Target sequence, a bacterial KTSC domain-containing protein: MRRKPVKSSVVRSIGYDPESKTMELEFSDGSLYEYYSVPAAIHRRLMEADSIGGFLNRFVVPGYKSRKI

Starting nanobody sequence: QVQLVESGGGLVQAGGSLRLSCAASGNISSIMRVGWYRQTPGSQRELVATIIYVGDGDAGNTNYVDSVKGRFTISGDNAKNTVYLQMSSLKPEDTAVYYCNLAQPDDYSPSYYDYWGQGTQVTVSS

Folding the sequences together gives this model.
Amino acid sequence: MRRKPVKSSVVRSIGYDPESKTMELEFSDGSLYEYYSVPAAIHRRLMEADSIGGFLNRFVVPGYKSRKI
Amino acid sequence: QVQLVESGGGLVQAGGSLRLSCAASGNISSIMRVGWYRQTPGSQRELVATIIYVGDGDAGNTNYVDSVKGRFTISGDNAKNTVYLQMSSLKPEDTAVYYCNLAQPDDYSPSYYDYWGQGTQVTVSS
Repeated sequence: MRRKPVKSSVVRSIGYDPESKTMELEFSDGSLYEYYSVPAAIHRRLMEADSIGGFLNRFVVPGYKSRKI
Repeated sequence: QVQLVESGGGLVQAGGSLRLSCAASGNISSIMRVGWYRQTPGSQRELVATIIYVGDGDAGNTNYVDSVKGRFTISGDNAKNTVYLQMSSLKPEDTAVYYCNLAQPDDYSPSYYDYWGQGTQVTVSS
């Protein structure tokens, strides 16, 4: 999955596939996670957020299942 | 600004039921997370259940901590800007102050905000 670099102390890059609704997160330590069933609206607001980490902790981490890859 | 008003707490016997309500007023975004938290004296506030909405007409994406799965149900009524926590099969361990939290992004900027209610006491007697 193609990922875009982001400005964040905790996240290095974010990718999203709207067909599968799968979001891929590369953390600053190099770990990779997939988040499932993520609405496009959540991904869009995440990419626009002042704090990527803050948005993740409020709207992604508590709401969607994930797997380390 | 958003204001949250909790209601529905009280005293109930073990095995009983209560329904908590969290009524939100003010400038409510179509993207929001509402959560119920609980706290006992001397402990940190812990998450109980969440519902996340991503647009108008959305039924919401729910999540629960393991200790309440199958007993508690979070639901919402977007027409009333109200979120409910239906608590069933209550145990003395569920005794706590329950707080409503709402998080939402700003409609006009990349900012986001958290709002908290005053809390409502739930007491489950054995």

Residues are numbered sequentially along each chain, without an antibody numbering scheme, and all substitutions are in the binder. All structures and binding effects described here are computed, and none is measured.

The site spans a helical face of the target and its adjoining loops, where hydrophobic I42 and F59 lie alongside positively charged R45 and R58. In the starting design, binder R33, I52, A103 and P105 gather around target F59. CDR3 also reaches target R45, R58 and the A49–S51 loop, while binder framework residues N61 and N63 hydrogen-bond to the backbone of target G63 and P62, respectively.

## Mutant 1: A103→S and P110→V

With A103→S and P110→V in CDR3, predicted binding is weaker than for the starting design. Binder A103 originally rests against target R58 and F59, and binder P110 against target A49 and D50. The mutant cannot be placed reliably on the target. A hydroxyl beside the aromatic ring or the loss of proline's rigidity could be responsible.

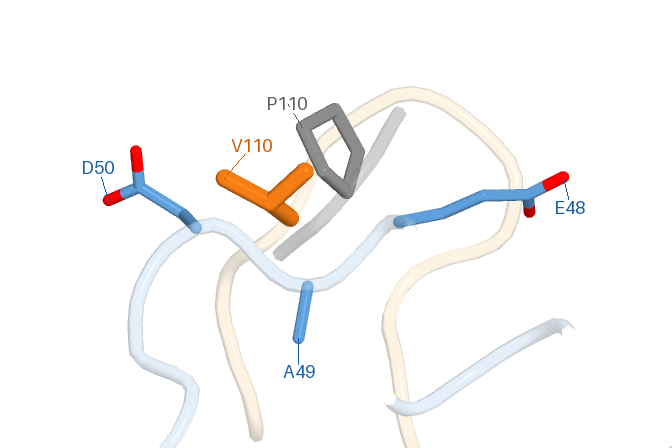
P110→V near target E48, A49 and D50, with the old side chain in gray, the new one in orange and target residues in blue. Only one of the repeated predictions is pictured each time, with dashes for its possible hydrogen bonds; the discussion ignores those that don't recur across predictions.

## Mutant 2: P105→V, P110→S and D114→R

Combining P105→V, P110→S and D114→R is predicted to destabilize the complex. In the starting CDR3, P105 contacts target R45 and F59, and D114 forms a salt bridge with target R58. Removing two prolines while reversing a charge may unsettle the loop, but the modelled arrangement is too uncertain to show how.

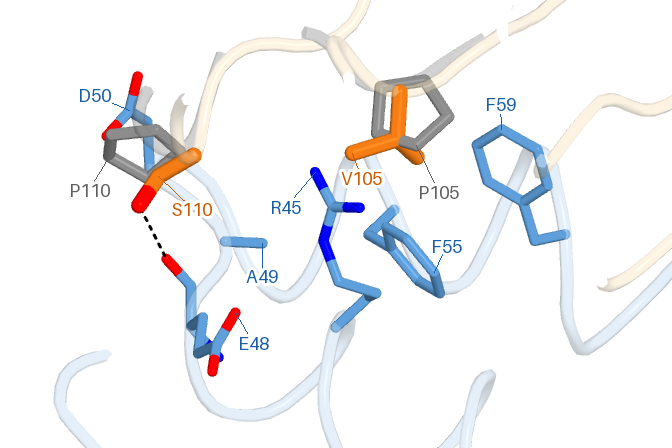
P105→V and P110→S with target R45, A49, D50, F55 and F59.

## Mutant 3: I31→L and Y112→V

The pair I31→L and Y112→V is predicted to weaken binding. I31 in CDR1 only grazes target A41, I42 and R45, whereas Y112 in CDR3 hydrogen-bonds to target S51 and lies against target G54 and R58. Valine lacks both the reach and the hydroxyl of tyrosine, a plausible cause, although no dependable pose supports it.

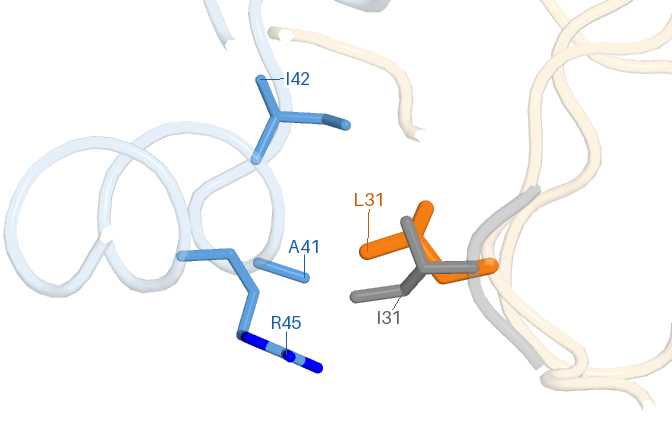
I31→L, superimposed on the earlier design's pose, with target A41, I42 and R45.

## Mutant 4: P110→S

P110→S alone gives weaker predicted binding, so the starting design is retained. Binder P110 sits against target A49 and D50 and shares a backbone hydrogen bond with the latter. The serine's contacts cannot be assigned. Proline may help shape CDR3 in this particular sequence background.

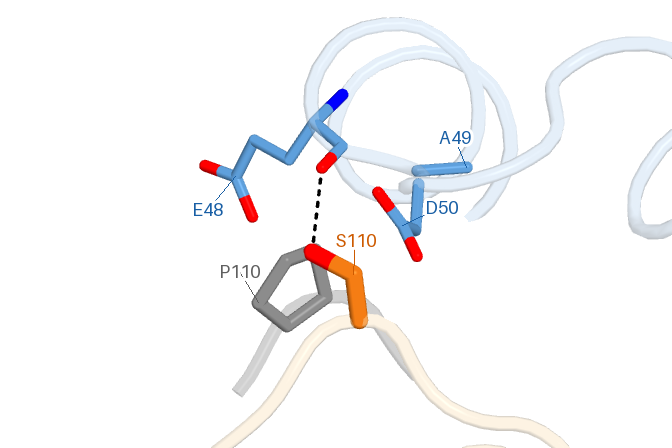
P110→S beside target E48, A49 and D50.

## Mutant 5: R33→L, P110→S and Y112→F

Together, R33→L, P110→S and Y112→F are predicted to strengthen binding greatly, and this becomes the best design so far. In CDR1, L33 keeps the contact with target F59 and adds target P62. Binder F112 gives up the hydrogen bond to target S51 and settles against target R58 and F59, while binder S110 meets target D50 and S51.

Elsewhere, binder I31 gains contact with target I42, binder N101 hydrogen-bonds to target R58, and binder S111 loses its bond to target D50. Since P110→S alone is unfavorable, the gain probably involves the more hydrophobic enclosure of target F59.

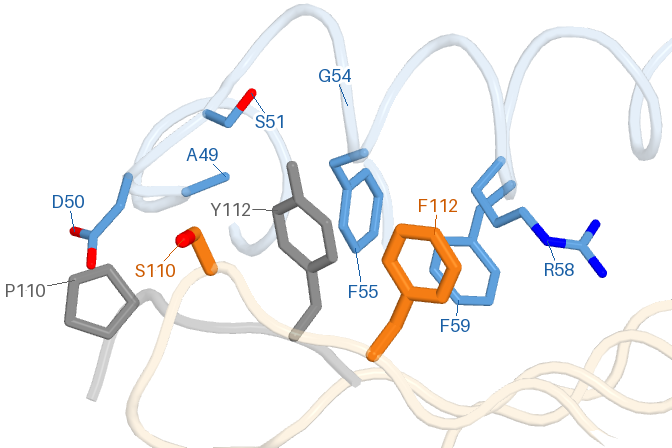
Y112→F and P110→S with target D50, S51, R58 and F59.

## Mutant 6: L33→R

Reverting with L33→R makes predicted binding much weaker than in mutant 5. Leucine covers target F59 and P62, whereas the arginine version has no well-defined placement. This single change shows that position 33 matters, probably because a charged group is costly to bury against two nonpolar rings.

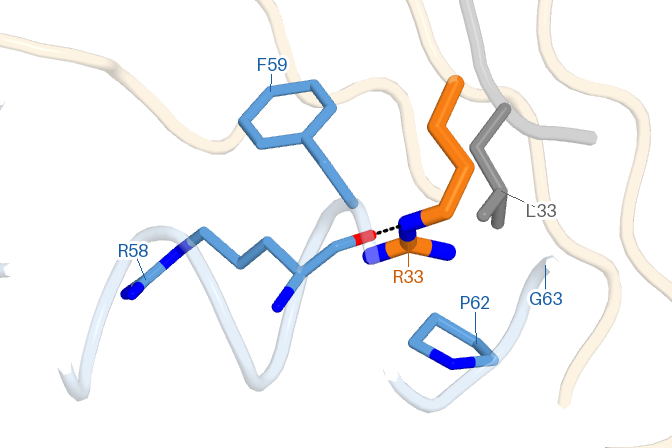
L33→R with target R58, F59, P62 and G63.

## Mutant 7: L33→R and D106→N

L33→R with D106→N is predicted to destabilize the complex severely, and no trustworthy pose emerges. D106 in CDR3 hydrogen-bonds to target R45 through its backbone, which asparagine could also do. Losing binder L33 is enough to account for the result, and removing the negative charge does not compensate.

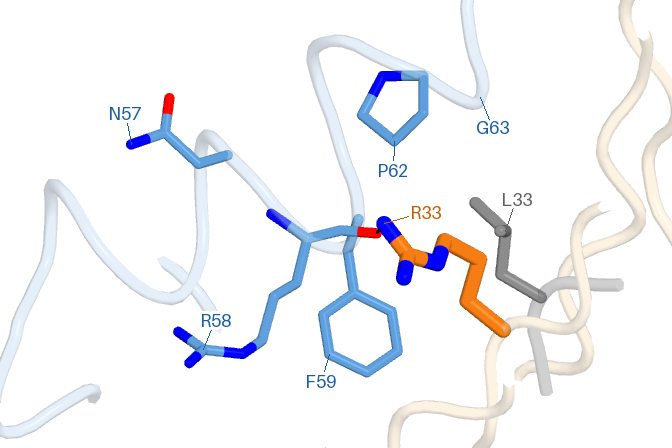
L33→R with target N57, R58, F59, P62 and G63.

## Mutant 8: D107→Y

D107→Y leaves predicted binding essentially unchanged and is not carried forward. Both side chains at this CDR3 position only brush target R45, so the ring finds little new surface. Binder P105 loses its contact with target R45 at no evident cost.

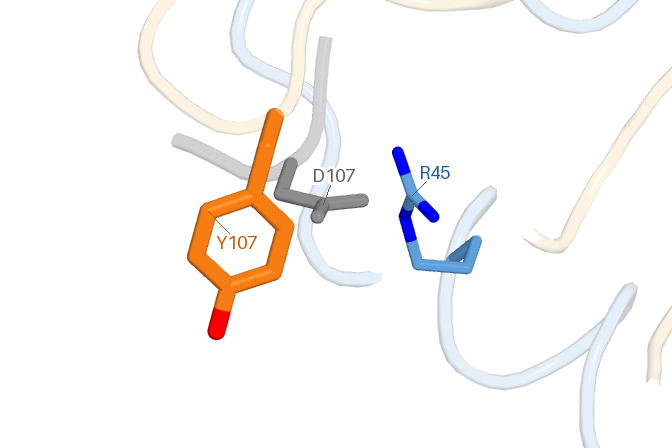
D107→Y beside target R45.

## Mutant 9: A103→Y and D107→Y

Predicted binding is far weaker with A103→Y and D107→Y. Because D107→Y alone is neutral in this background, A103→Y is the likely cause. The alanine methyl fits against target R58 and F59, where a tyrosine may find no room, although the mutant's geometry is too uncertain to confirm a clash.

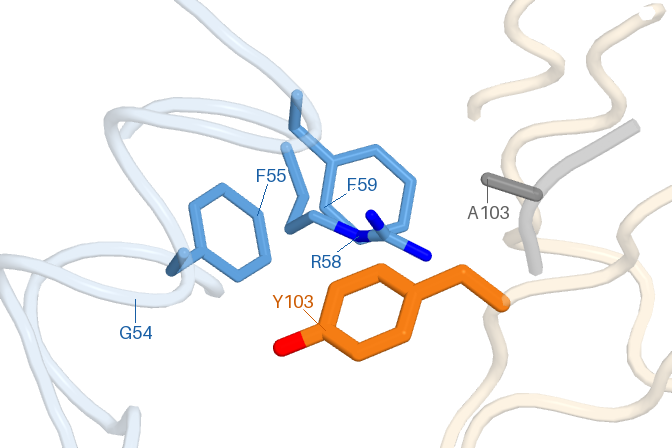
A103→Y with target G54, F55, R58 and F59.

## Mutant 10: V54→G and P105→V

V54→G and P105→V are predicted to stabilize the complex relative to mutant 5, and both are carried forward. In CDR2, G54 largely gives up valine's packing against target P39 and I42. In CDR3, V105 retains target F55 and F59 but leaves target R45, which gains a hydrogen bond to the backbone of binder S109. Binder I31 shifts from target I42 to A41, and binder D114 gains packing against target R58. Freer backbones may let the loops settle more favorably, but the two contributions cannot be separated.

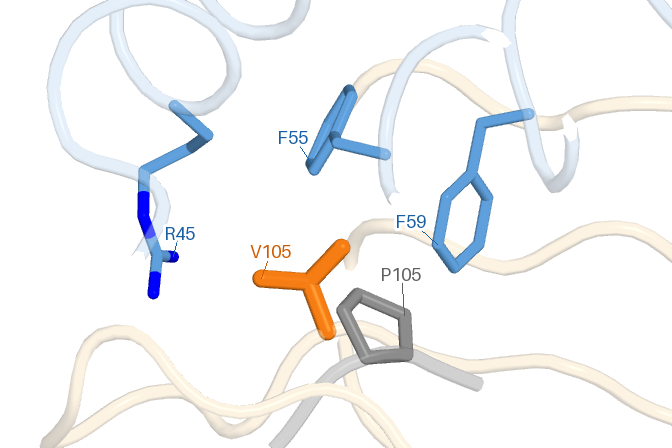
P105→V with target R45, F55 and F59.

## Mutant 11: L33→E and D58→L

Introducing L33→E and D58→L into mutant 10 is predicted to weaken binding sharply, leaving the binder's position unresolved. D58 in CDR2 scarcely reaches target P39, so suspicion falls on the loss of binder L33 from target F59 and P62. Together with the arginine results, this suggests that the patch disfavors either charge.

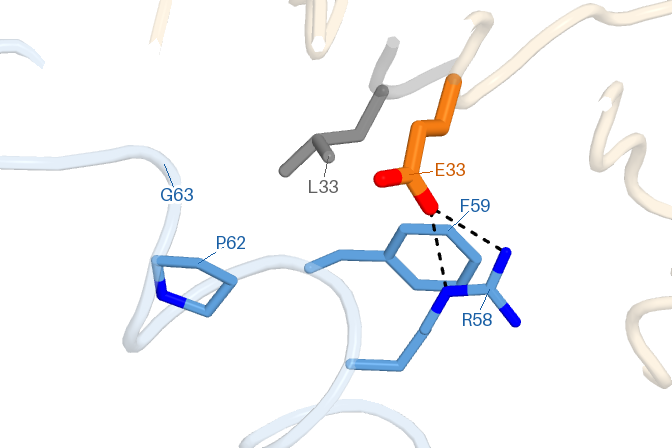
L33→E with target R58, F59, P62 and G63.

## Mutant 12: I52→N, Y53→F and S110→P

With I52→N, Y53→F and S110→P, predicted binding is much weaker. I52 in CDR2 spans target F59, G63 and Y64, but asparagine keeps only the last, and binder N61 loses its hydrogen bond to target G63. Binder position 53 has no consistent contact before or after. Binder P110 replaces serine's hydrogen bond to target D50 with one between backbones. Lost hydrophobic coverage at position 52 is the most plausible explanation, though it is not isolated.

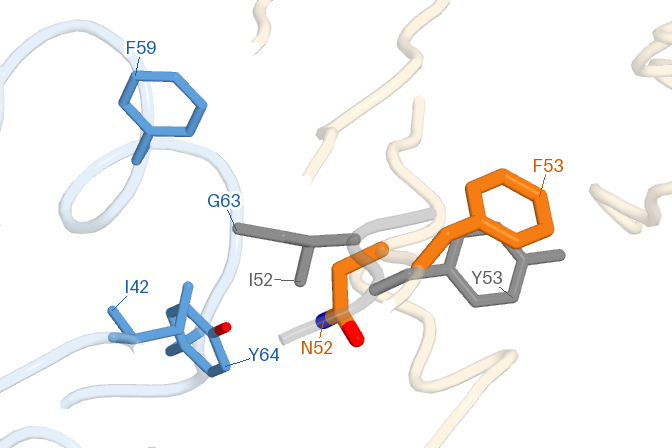
I52→N and Y53→F with target I42, F59, G63 and Y64.

## Mutant 13: D114→R

D114→R is predicted to strengthen binding over mutant 10, giving the best design so far. The substitution removes a salt bridge to target R58, which the new arginine hardly contacts. Binder I31 returns from target A41 to I42 and binder S110 packs against target D50, while binder A103 withdraws from target R58 and F59. These contacts do not readily explain the gain.

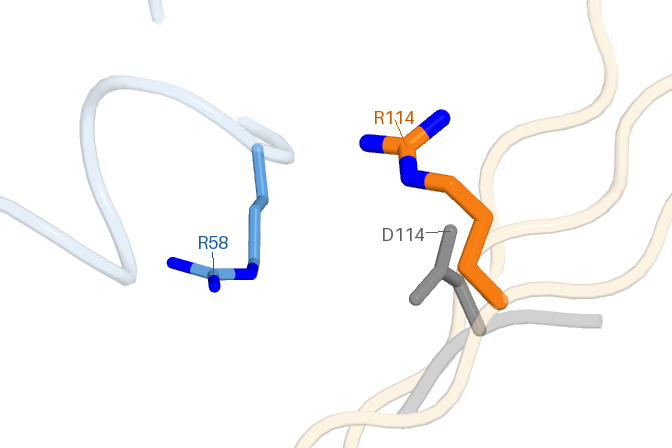
D114→R beside target R58.

## Mutant 14: G54→A and F112→Y

G54→A with F112→Y makes no appreciable difference to predicted binding, so mutant 13 is kept. Binder A54 restores packing against target P39 and I42. Binder Y112 holds target F55, R58 and F59 but loses target G54. Binder I31 gains target F59, and the hydrogen bond from binder N63 moves from target G63 to P62. The gains and losses may offset each other.

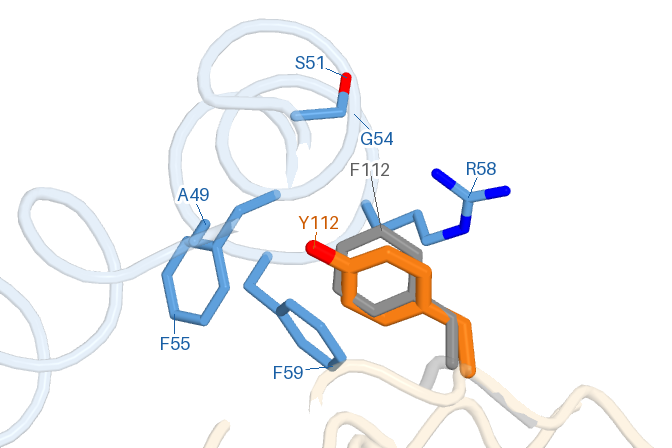
F112→Y with target G54, F55, R58 and F59.

## Mutant 15: D58→N and F112→Y

Pairing D58→N with F112→Y is predicted to destabilize the complex. Binder position 58 loses its marginal contact with target P39, and binder Y112 keeps target R58 and F59 but not G54 or F55. Binder I31 and N63 rearrange as in mutant 14, while binder N61 stops packing against target Y64. The reduced packing may explain the decline, but neither substitution can be singled out.

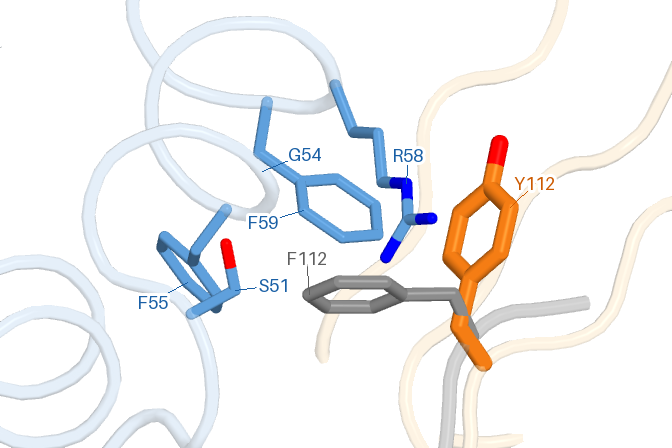
F112→Y with target S51, G54, F55, R58 and F59.

## Mutant 16: D107→Y

Applied to mutant 13, D107→Y makes predicted binding far weaker. The aspartate still only skims target R45, and the mutant yields no reliable model, so contacts offer no explanation. Its neutrality in mutant 8 points to a dependence on background. Perhaps losing another negative charge near the target's arginines matters more once D114→R is present.

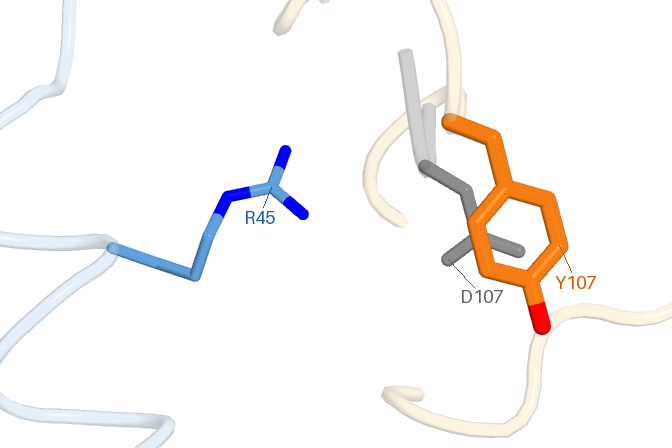
D107→Y next to target R45.

## Mutant 17: M32→F and F112→Y

Predicted binding is stronger with M32→F and F112→Y than in mutant 13, and both are kept. Position 32 in CDR1 makes no persistent target contact with either side chain. Binder Y112 lies against target F55, R58 and F59 but loses target G54, and binder N63 loses its hydrogen bond to target G63. The contacts do not account for the improvement. Binder F32 might support CDR1 from within, but it is never tested alone.

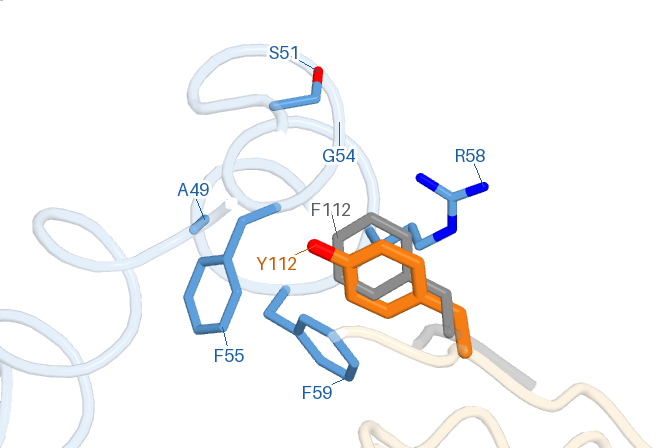
F112→Y with target A49, S51, G54, F55, R58 and F59.

## The final design and the target's preferences

Mutant 17 is the best design overall, with much stronger predicted binding than the start. It carries M32→F, R33→L, V54→G, P105→V, P110→S and D114→R, with position 112 back to tyrosine.

Final sequence: QVQLVESGGGLVQAGGSLRLSCAASGNISSIFLVGWYRQTPGSQRELVATIIYGGDGDAGNTNYVDSVKGRFTISGDNAKNTVYLQMSSLKPEDTAVYYCNLAQVDDYSSSYYRYWGQGTQVTVSS

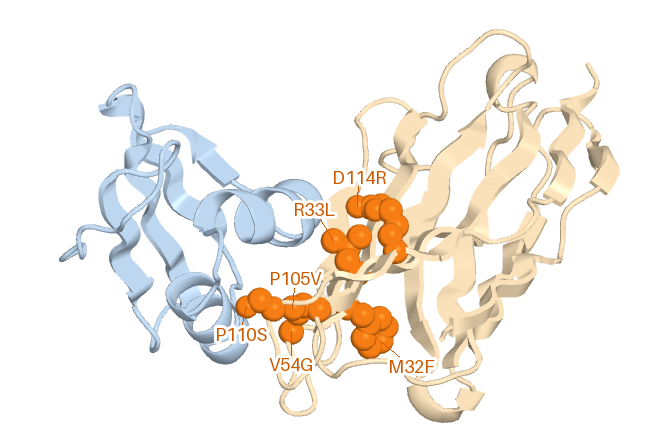
The whole final complex, with the target in pale blue, the binder in pale orange and side chains that differ from the start as orange spheres.

The predictions favor a hydrophobic enclosure of target F59, built from aliphatic side chains at binder positions 33, 52 and 105 and an aromatic ring, phenylalanine or tyrosine, at 112. Binder I31 extends the packing to target I42 and R45, and binder S110 rests against target D50. Hydrogen bonds involving backbone atoms complete the interface. The backbones of binder D106 and S109 engage target R45, that of binder T62 engages target K65, and binder T50 and N61 bond to the backbone of target P62 and G63, respectively.

The clearest feature to avoid is a charge at binder position 33. Combined substitutions also argue against a polar residue at 52, a bulky one at 103 and a short one at 112, and they leave the role of F32 open. The predictions favor keeping binder D107 and do not require a salt bridge from position 114 to target R58. Several of these preferences depend on context: P105→V, P110→S and D114→R together weaken predicted binding in the starting design, yet all three belong to the final one.